# A nanobody against a carbohydrate binding domain-containing protein

The starting design is a nanobody that rests its CDR2 loop across the strands of a carbohydrate binding domain-containing protein from Terrimicrobium sacchariphilum. Every structure and outcome described here is computed rather than measured.

Target sequence: MSDGEETPTGWVCSSFRDSSPLVLTRDTEVFATGPASLRVHAESAEAQGNVSQTFVAPGGTFTVAGSIKADKSLRATVQLQEKNDAGERIASHEIAAGKEDWKTFEKTITLQDQTARCVLILNVKGQGNAWLDEIVVK

Starting nanobody: EVQLQASGGGLVQPGGSLRLSCAASGISLSLYKMSWYRQAPGKQREVVATIDQFDFPAYQDSVEGRFTISRDMAKNTVYLQMNSLKPEDTAVYFCNARHVEGPSVQYWGQGTQVTVSS

The predicted pose of the binder on its target:
């Protein structure tokens, strides 16, 4: 588990079990376009959880794009959730699933009027690594 | 004041069902990861199920497929539906709330006894 200056900023990491934690790292060796990617590492096969980043809703319609890669042993999916002012989930959008090879994704989302914040979520279950690179909201 | 009020335990035969409830006050469930833990006599407390602020549930392998965690935001309450109960599910069950951001603050409810015996 590597913390400190190489820990990606703005991402929150949450694990199902403290004894089977997820580790978030800036990876300078495995990336789609570089110079680095976001890596989530699950050391044990019982690991489960997510990493997420919250941002203020841009309003109207926008596109989320990026690249994902995951070891076969670690199921990884990307979801975007809309939250209202009270922090309640009001919509969910499936964005992508990880494969052993890098896979690009691009999805256009039209937000509901009451949406105050969006959360981009990488869910993982299993053992190994998953990576996100080149995340763009446009 | 934060309080977690757990209820719904009882005595049930193997194969039976129970529904536990955890009513929260003093917190908004939207900001917390909610969990059920259990502790059998002579054993360490273990996490059974969680539901996070994104409504993603997670389960201990031994209960997956039998237990369902859910929450009702209007009632600020978390539930654990326990089906196909087995004697090894006998334990005191505890509700737990852990803040998802900022300081790692958590709260525990009082336990509710679940007994599965023939």

Numbering is sequential along each chain and follows no antibody scheme.

Binder Phe54 lies among target Asn50, Ser52, Gln81, Lys83, Val119 and Ile121, and binder Phe56 covers target Gln79, Ile121 and Asn123. Nearby, binder Asp52 hydrogen-bonds to target Asn50, while binder Val47, Thr50 and Ala58 gather around target Phe16. Salt bridges join binder Asp55, Glu64 and Arg98 to target Arg89, Lys125 and Asp18, respectively. Each trial modifies the baseline, the best design so far.

## Trial 1: p.Lys33Arg and p.Gln53Glu

The pair p.Lys33Arg and p.Gln53Glu is a large predicted regression from the baseline. Binder Lys33 originally hydrogen-bonds to the backbone of target Ser15, and the backbone of binder Gln53 to target Lys83. The variant cannot be placed reliably, so the effects of the bulkier cation and the new acid remain unresolved. Neither is kept.

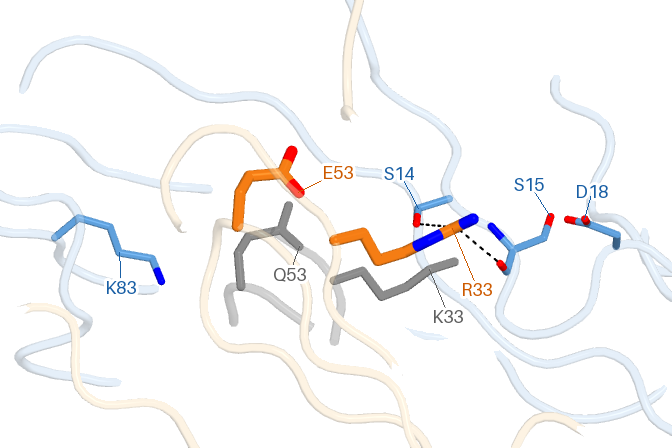
The p.Lys33Arg and p.Gln53Glu sites, with old side chains gray, new ones orange, and target Ser14, Ser15, Asp18 and Lys83 blue. The close-ups each come from a single predicted structure, whose polar contacts are dashed; the text follows the consensus of the predictions, so the two can differ.

## Trial 2: p.Val100Ala and p.Pro103Lys

With p.Val100Ala and p.Pro103Lys, predicted affinity roughly matches the baseline. In CDR3, valine and alanine at position 100 both merely graze target Val12, and neither residue at 103 holds a lasting contact. There appears to be little to disturb, and the baseline stands.

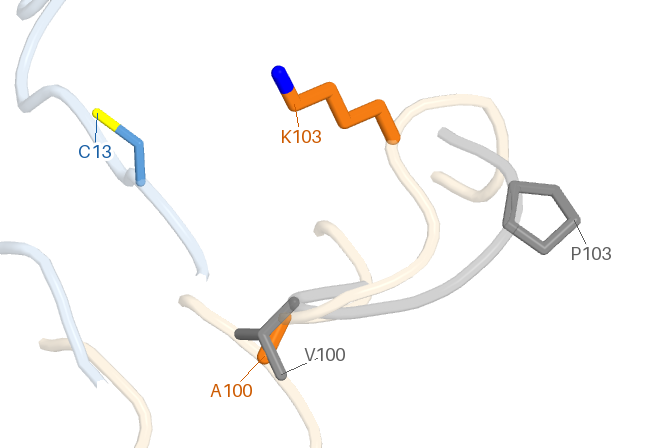
The p.Val100Ala and p.Pro103Lys sites with target Cys13.

## Trial 3: p.Phe54Pro and p.Ala58Gly

After p.Phe54Pro and p.Ala58Gly, the binder is expected to bind about as before. Pro54 keeps the backbone hydrogen bond to target Gln81, but its packing shrinks to target Ile121, and Gly58 scarcely reaches target Phe16 and Gln48. New polar links from binder Asp52, Tyr59 and Asp61 to target Ser14, Gln48 and Lys125, respectively, may offset the lost packing. The pair is not retained.

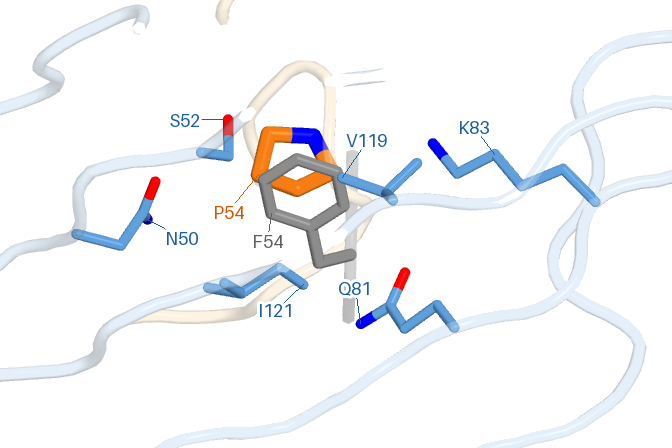
The p.Phe54Pro site among target Asn50, Ser52, Gln81, Lys83, Val119 and Ile121.

## Trial 4: p.Pro57Val

Following p.Pro57Val, computed affinity increases greatly over the baseline. Pro57 in CDR2 only brushes target Gln48, whereas Val57 forms a backbone hydrogen bond with it. Proline lacks an amide hydrogen and restricts the backbone, so its replacement plausibly permits this bond.

The pose also shifts. Binder Lys33 settles against target Ser15 and Phe16, and binder Thr50 hydrogen-bonds to target Arg17, while binder Ser30 draws away from target Gly87. Val57 enters the baseline.

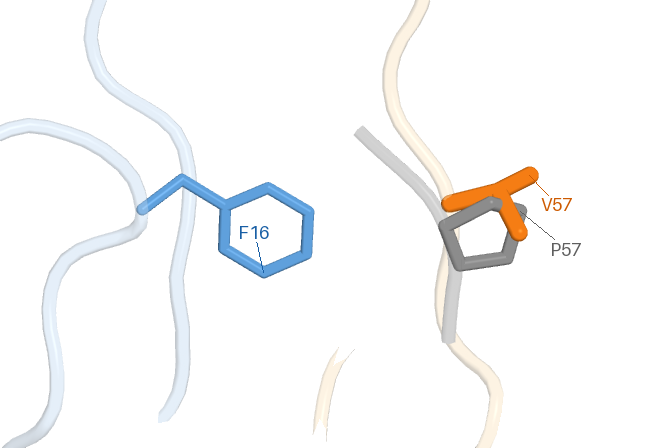
The p.Pro57Val site with target Phe16.

## Trial 5: p.Asp52Tyr and p.Val100Thr

As a result of p.Asp52Tyr and p.Val100Thr, much predicted affinity is lost. In the baseline, binder Asp52 lies against target Phe16 and hydrogen-bonds to target Asn50, while the backbone of binder Val100 bonds to target Ser14. No dependable pose emerges for the variant. Tyrosine may crowd the aspartate's site, but neither substitution is isolated, and both are dropped.

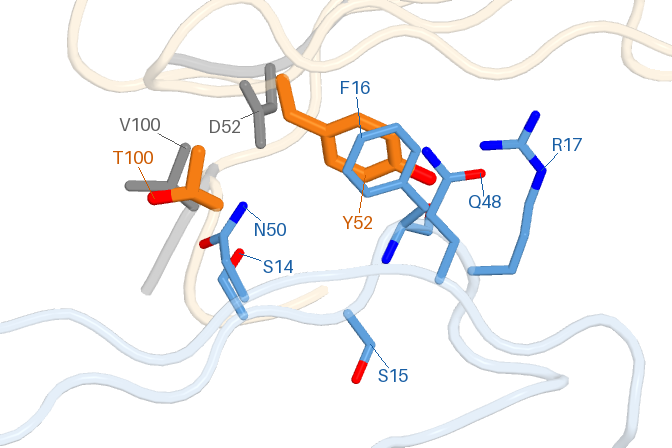
The p.Asp52Tyr and p.Val100Thr variant laid onto the earlier pose, with target Ser14, Phe16, Gln48 and Asn50.

## Trial 6: p.Phe56Gln

The substitution p.Phe56Gln is a predicted regression from the baseline. The binder's ring spans target Gln79, Ile121 and Asn123; glutamine instead touches target Phe16 and hydrogen-bonds to Gln79. Binder Lys33 also loses its hold on target Ser14 through Phe16. The new bond, even with others gained elsewhere, seems a poor exchange for broad aromatic packing, and Phe56 stays.

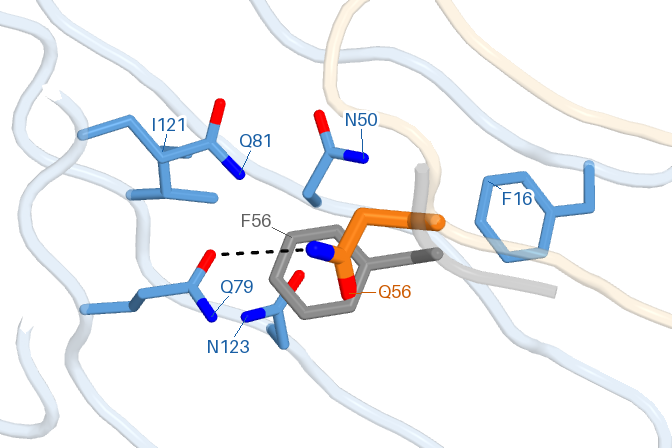
The p.Phe56Gln site with target Phe16, Gln79, Ile121 and Asn123.

## Trial 7: p.Ser30Asn

For p.Ser30Asn, modelled affinity is about level with the baseline. Ser30 in CDR1 skims target Gly87, while asparagine rests against it and hydrogen-bonds to the backbone of target Ala86. A neutral bond on this loop may do little more than replace one to water. The substitution is not carried forward.

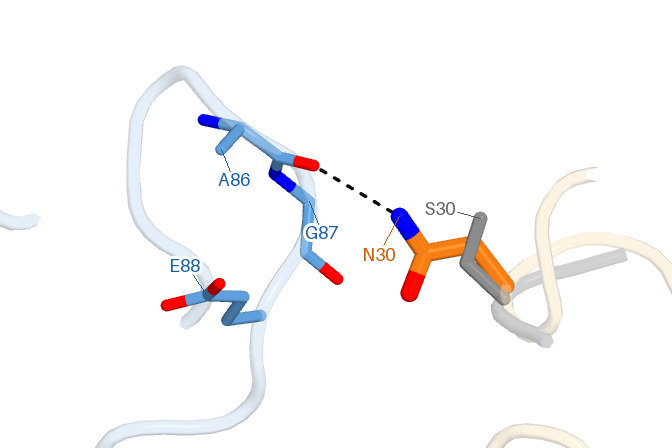
The p.Ser30Asn site beside target Ala86, Gly87 and Glu88.

## Trial 8: p.Asp52Gln

After p.Asp52Gln, the binder is predicted to bind far more loosely. It adopts a different pose, in which residue 52 leaves target Phe16 and Asn50 for target Phe55 and Val56, bonding to the latter's backbone. Because this substitution stands alone, it suggests that aspartate's short reach, its charge or both help to seat CDR2. Asp52 remains.

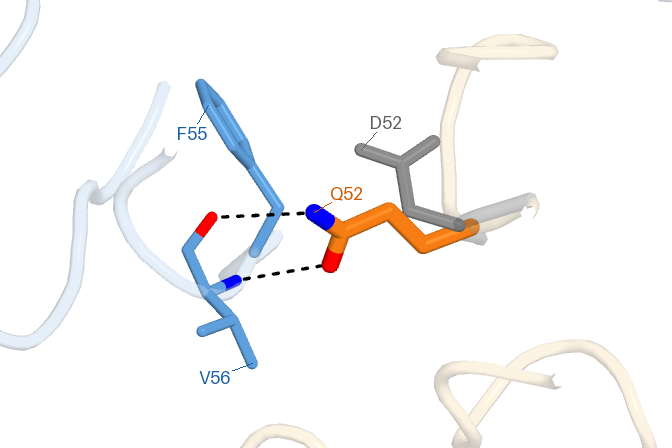
The p.Asp52Gln site with target Phe55 and Val56, the old binder laid onto the new pose.

## Trial 9: p.Ala58Ser

Following p.Ala58Ser, predicted affinity is essentially maintained. Serine preserves alanine's contact with target Phe16 and adds a hydrogen bond to target Gln48. The cost of stripping water from the hydroxyl may cancel the benefit, and the baseline keeps Ala58.

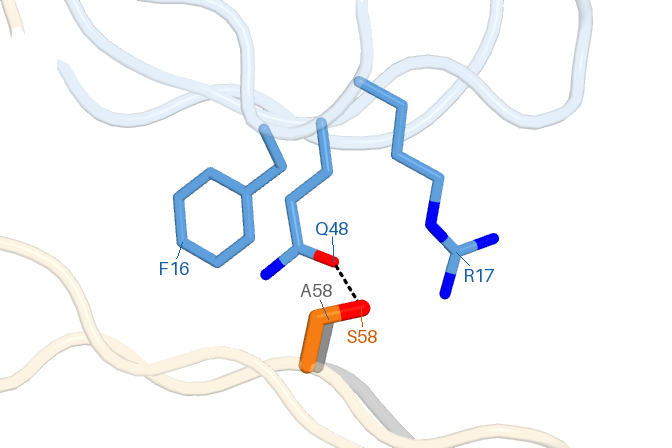
The p.Ala58Ser site with target Phe16, Arg17 and Gln48.

## Trial 10: p.Asp52Glu and p.Phe54Gly

As a result of p.Asp52Glu and p.Phe54Gly, a great deal of computed affinity is lost. The baseline has binder Asp52 bonded to target Asn50 and binder Phe54 spread over the strands; the variant has no trustworthy placement. Lengthening the acid could spoil its geometry, and glycine removes the ring while loosening the loop. Either could be responsible, and neither is kept.

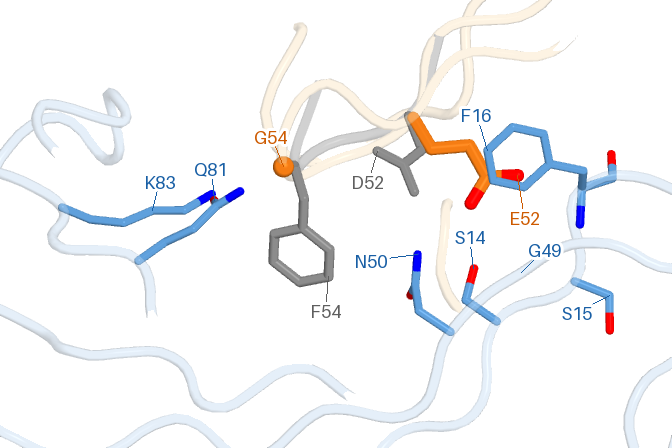
The p.Asp52Glu and p.Phe54Gly variant laid onto the earlier pose, with target Phe16, Asn50, Gln81 and Lys83.

## Trial 11: p.Ala58Leu

The substitution p.Ala58Leu brings no appreciable predicted change from the baseline. Leucine reaches target Arg17 as well as Phe16, but binder Val47 and Thr50 lose their contacts with that arginine. The added bulk apparently trades one interaction for another, and Ala58 again stays.

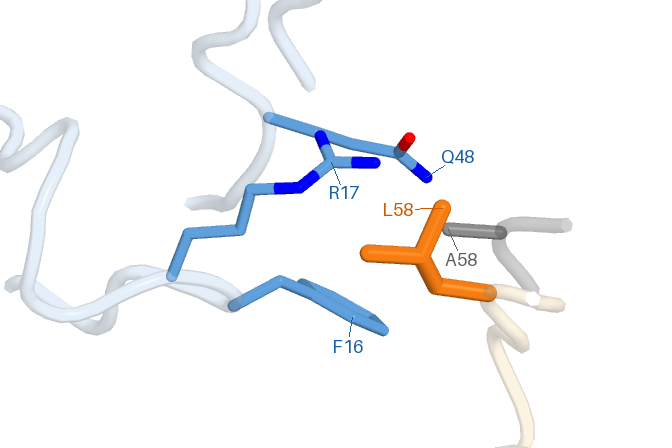
The p.Ala58Leu site with target Phe16, Arg17 and Gln48.

## Trial 12: p.Ser30Asp and p.Pro103Lys

With p.Ser30Asp and p.Pro103Lys, predicted affinity is increased relative to the baseline. Where binder Ser30 hardly meets target Gly87, Asp30 lies against it and forms salt bridges with target Lys83 and Arg117. Binder position 103 still has no persistent partner. Charge pairing is the likelier explanation, especially as neutral asparagine brings no gain, although this trial does not separate the substitutions. Both join the baseline.

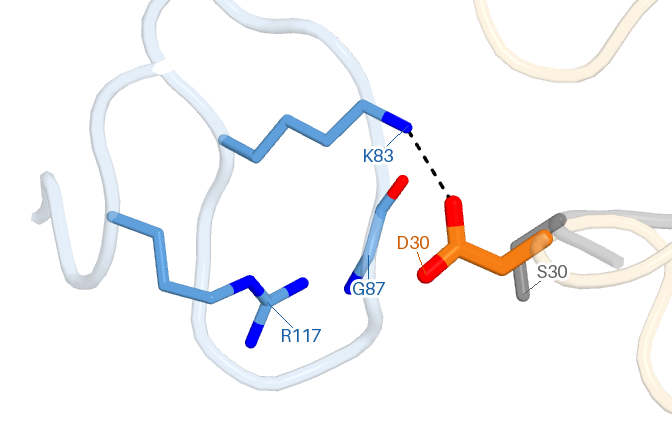
The p.Ser30Asp site with target Lys83, Gly87 and Arg117.

## Trial 13: p.Asp30Phe

After p.Asp30Phe, the binder is expected to bind more loosely. The ring lies along target Ala86, Gly87 and Glu88, but the salt bridges disappear, as does the backbone bond from binder Val100 to target Ser14. With binder Lys103 unchanged, this supports a contribution from the acid itself, and Asp30 is retained.

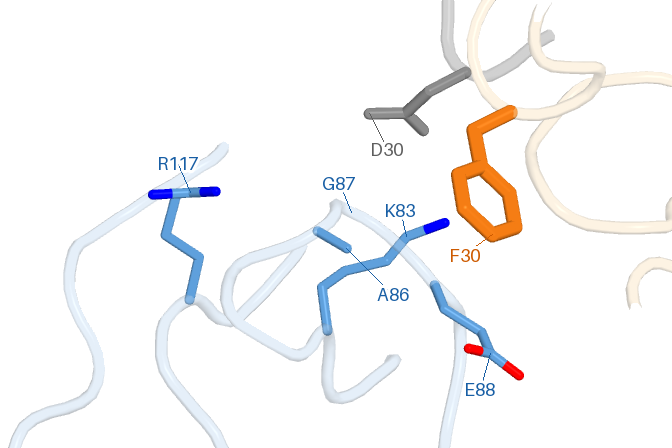
The p.Asp30Phe site with target Lys83, Ala86, Gly87, Glu88 and Arg117.

## Trial 14: p.Lys33Ile

Following p.Lys33Ile, modelled affinity increases over the baseline. Lys33 in CDR1 hydrogen-bonds to target Ser14 and leans on target Ser15 and Phe16, whereas isoleucine only grazes these residues. The contacts do not explain the gain, though avoiding a partly buried charge is one possibility. Ile33 is carried forward.

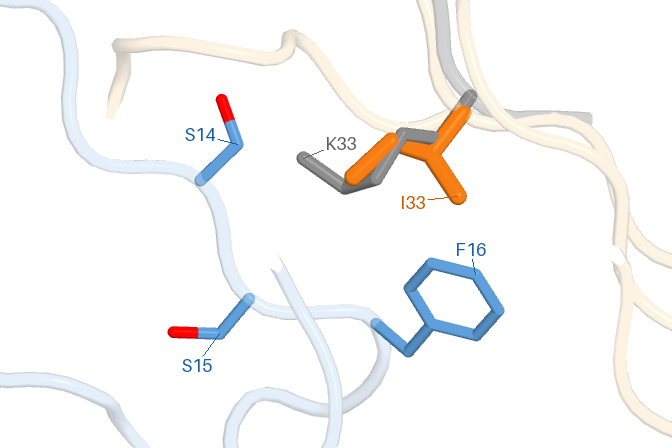
The p.Lys33Ile site beside target Ser14, Ser15 and Phe16.

## Trial 15: p.Asp30Arg and p.Ile33Lys

As a result of p.Asp30Arg and p.Ile33Lys, predicted affinity falls sharply. Binder Arg30 bonds to the backbone of target Ala86 but forfeits the salt bridges to target Lys83 and Arg117. Binder Lys33 replaces isoleucine's faint contact with a bond to the backbone of target Ser15, and binder Thr50 loses its bond to target Arg17. Reversing the charge at 30 and restoring lysine may both contribute; the pair is discarded.

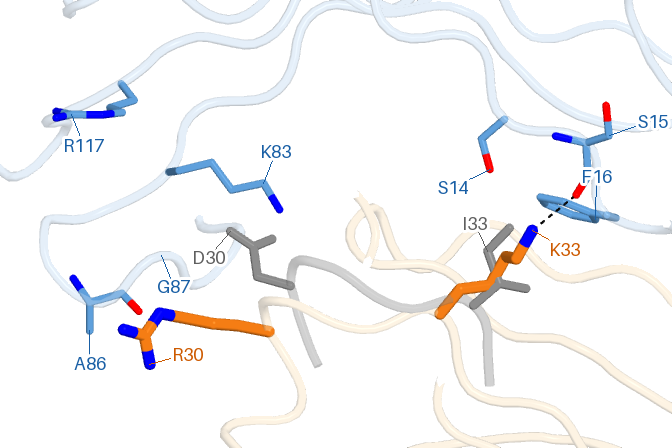
The p.Asp30Arg and p.Ile33Lys sites with target Ser15, Lys83, Ala86 and Arg117.

## Trial 16: p.Arg98Glu

The substitution p.Arg98Glu is a large computed regression from the baseline. Arg98 in CDR3 hydrogen-bonds to the backbone of target Ser15 and Phe16 and forms a salt bridge with target Asp18. Glutamate loses these interactions and puts a negative charge near that aspartate, probably turning attraction into repulsion. Arg98 stays.

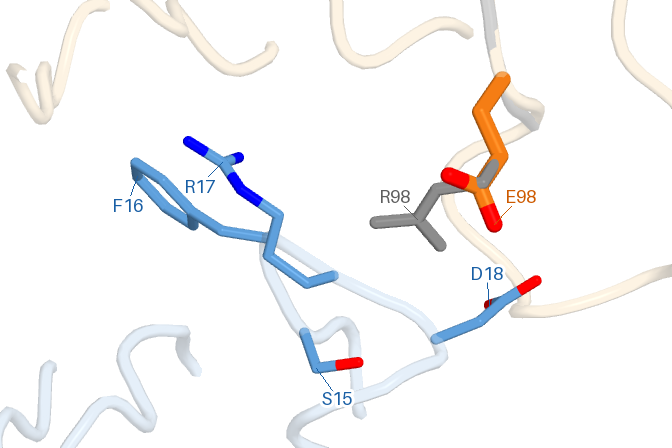
The p.Arg98Glu site with target Ser15, Phe16, Arg17 and Asp18.

## Trial 17: p.Ile33Ser and p.Phe56His

With p.Ile33Ser and p.Phe56His, predicted affinity is decreased relative to the baseline. Binder Ser33 lacks even isoleucine's light touch on the target. Binder His56 stays against target Ile121, but leaves target Phe16 and exchanges packing for hydrogen bonds at target Gln79 and Asn123. This echoes the result with glutamine at 56, although serine may share the responsibility. Neither is adopted.

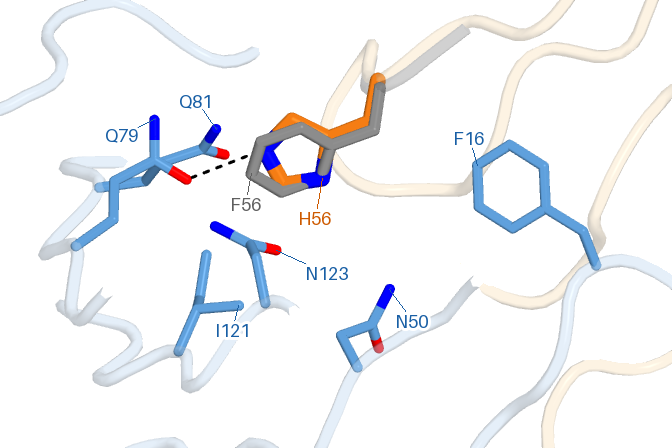
The p.Phe56His site with target Phe16, Gln79, Ile121 and Asn123.

## The resulting design

The best design overall is that of trial 14, carrying p.Ser30Asp, p.Lys33Ile, p.Pro57Val and p.Pro103Lys. Its interface is modelled with confidence, and it is predicted to bind far better than the starting nanobody.

Final sequence: EVQLQASGGGLVQPGGSLRLSCAASGISLDLYIMSWYRQAPGKQREVVATIDQFDFVAYQDSVEGRFTISRDMAKNTVYLQMNSLKPEDTAVYFCNARHVEGKSVQYWGQGTQVTVSS

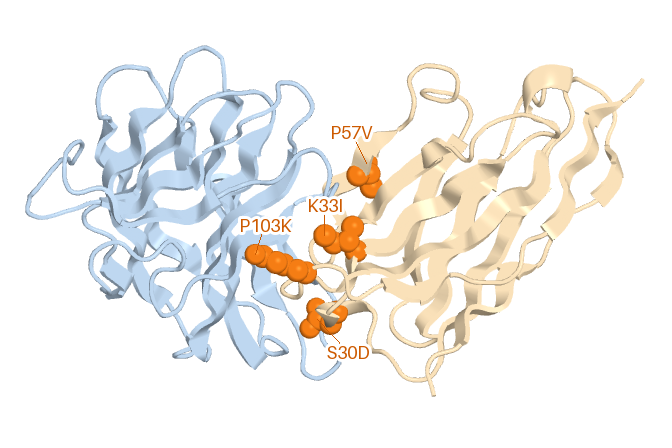
The whole final complex, with the target pale blue, the binder pale orange and the side chains that differ from the start as orange spheres.

## What this target wants from a binder

The predictions favor an interface centred on CDR2. They prefer a short aspartate at binder position 52 facing target Asn50, a nonpolar ring at 56 over target Ile121, and a residue such as valine at 57 whose backbone can bond to target Gln48. Binder Phe54 supplies broad packing, although proline is tolerated there alongside Gly58.

On either side, the predictions favor complementary charges: an acid at binder position 30 for target Lys83 and Arg117, and arginine at binder position 98 for target Asp18 and the adjoining backbone. Isoleucine is preferred to lysine at binder position 33, for reasons that remain uncertain. Binder position 58 accepts alanine, serine or leucine, and 103 has no evident role at the interface.

The changes to avoid in the binder, on these predictions, are charge reversal at 30 or 98, a longer or bulkier side chain at 52, a polar replacement at 56 and proline at 57. An extra side-chain hydrogen bond is not in itself a reason to expect tighter binding.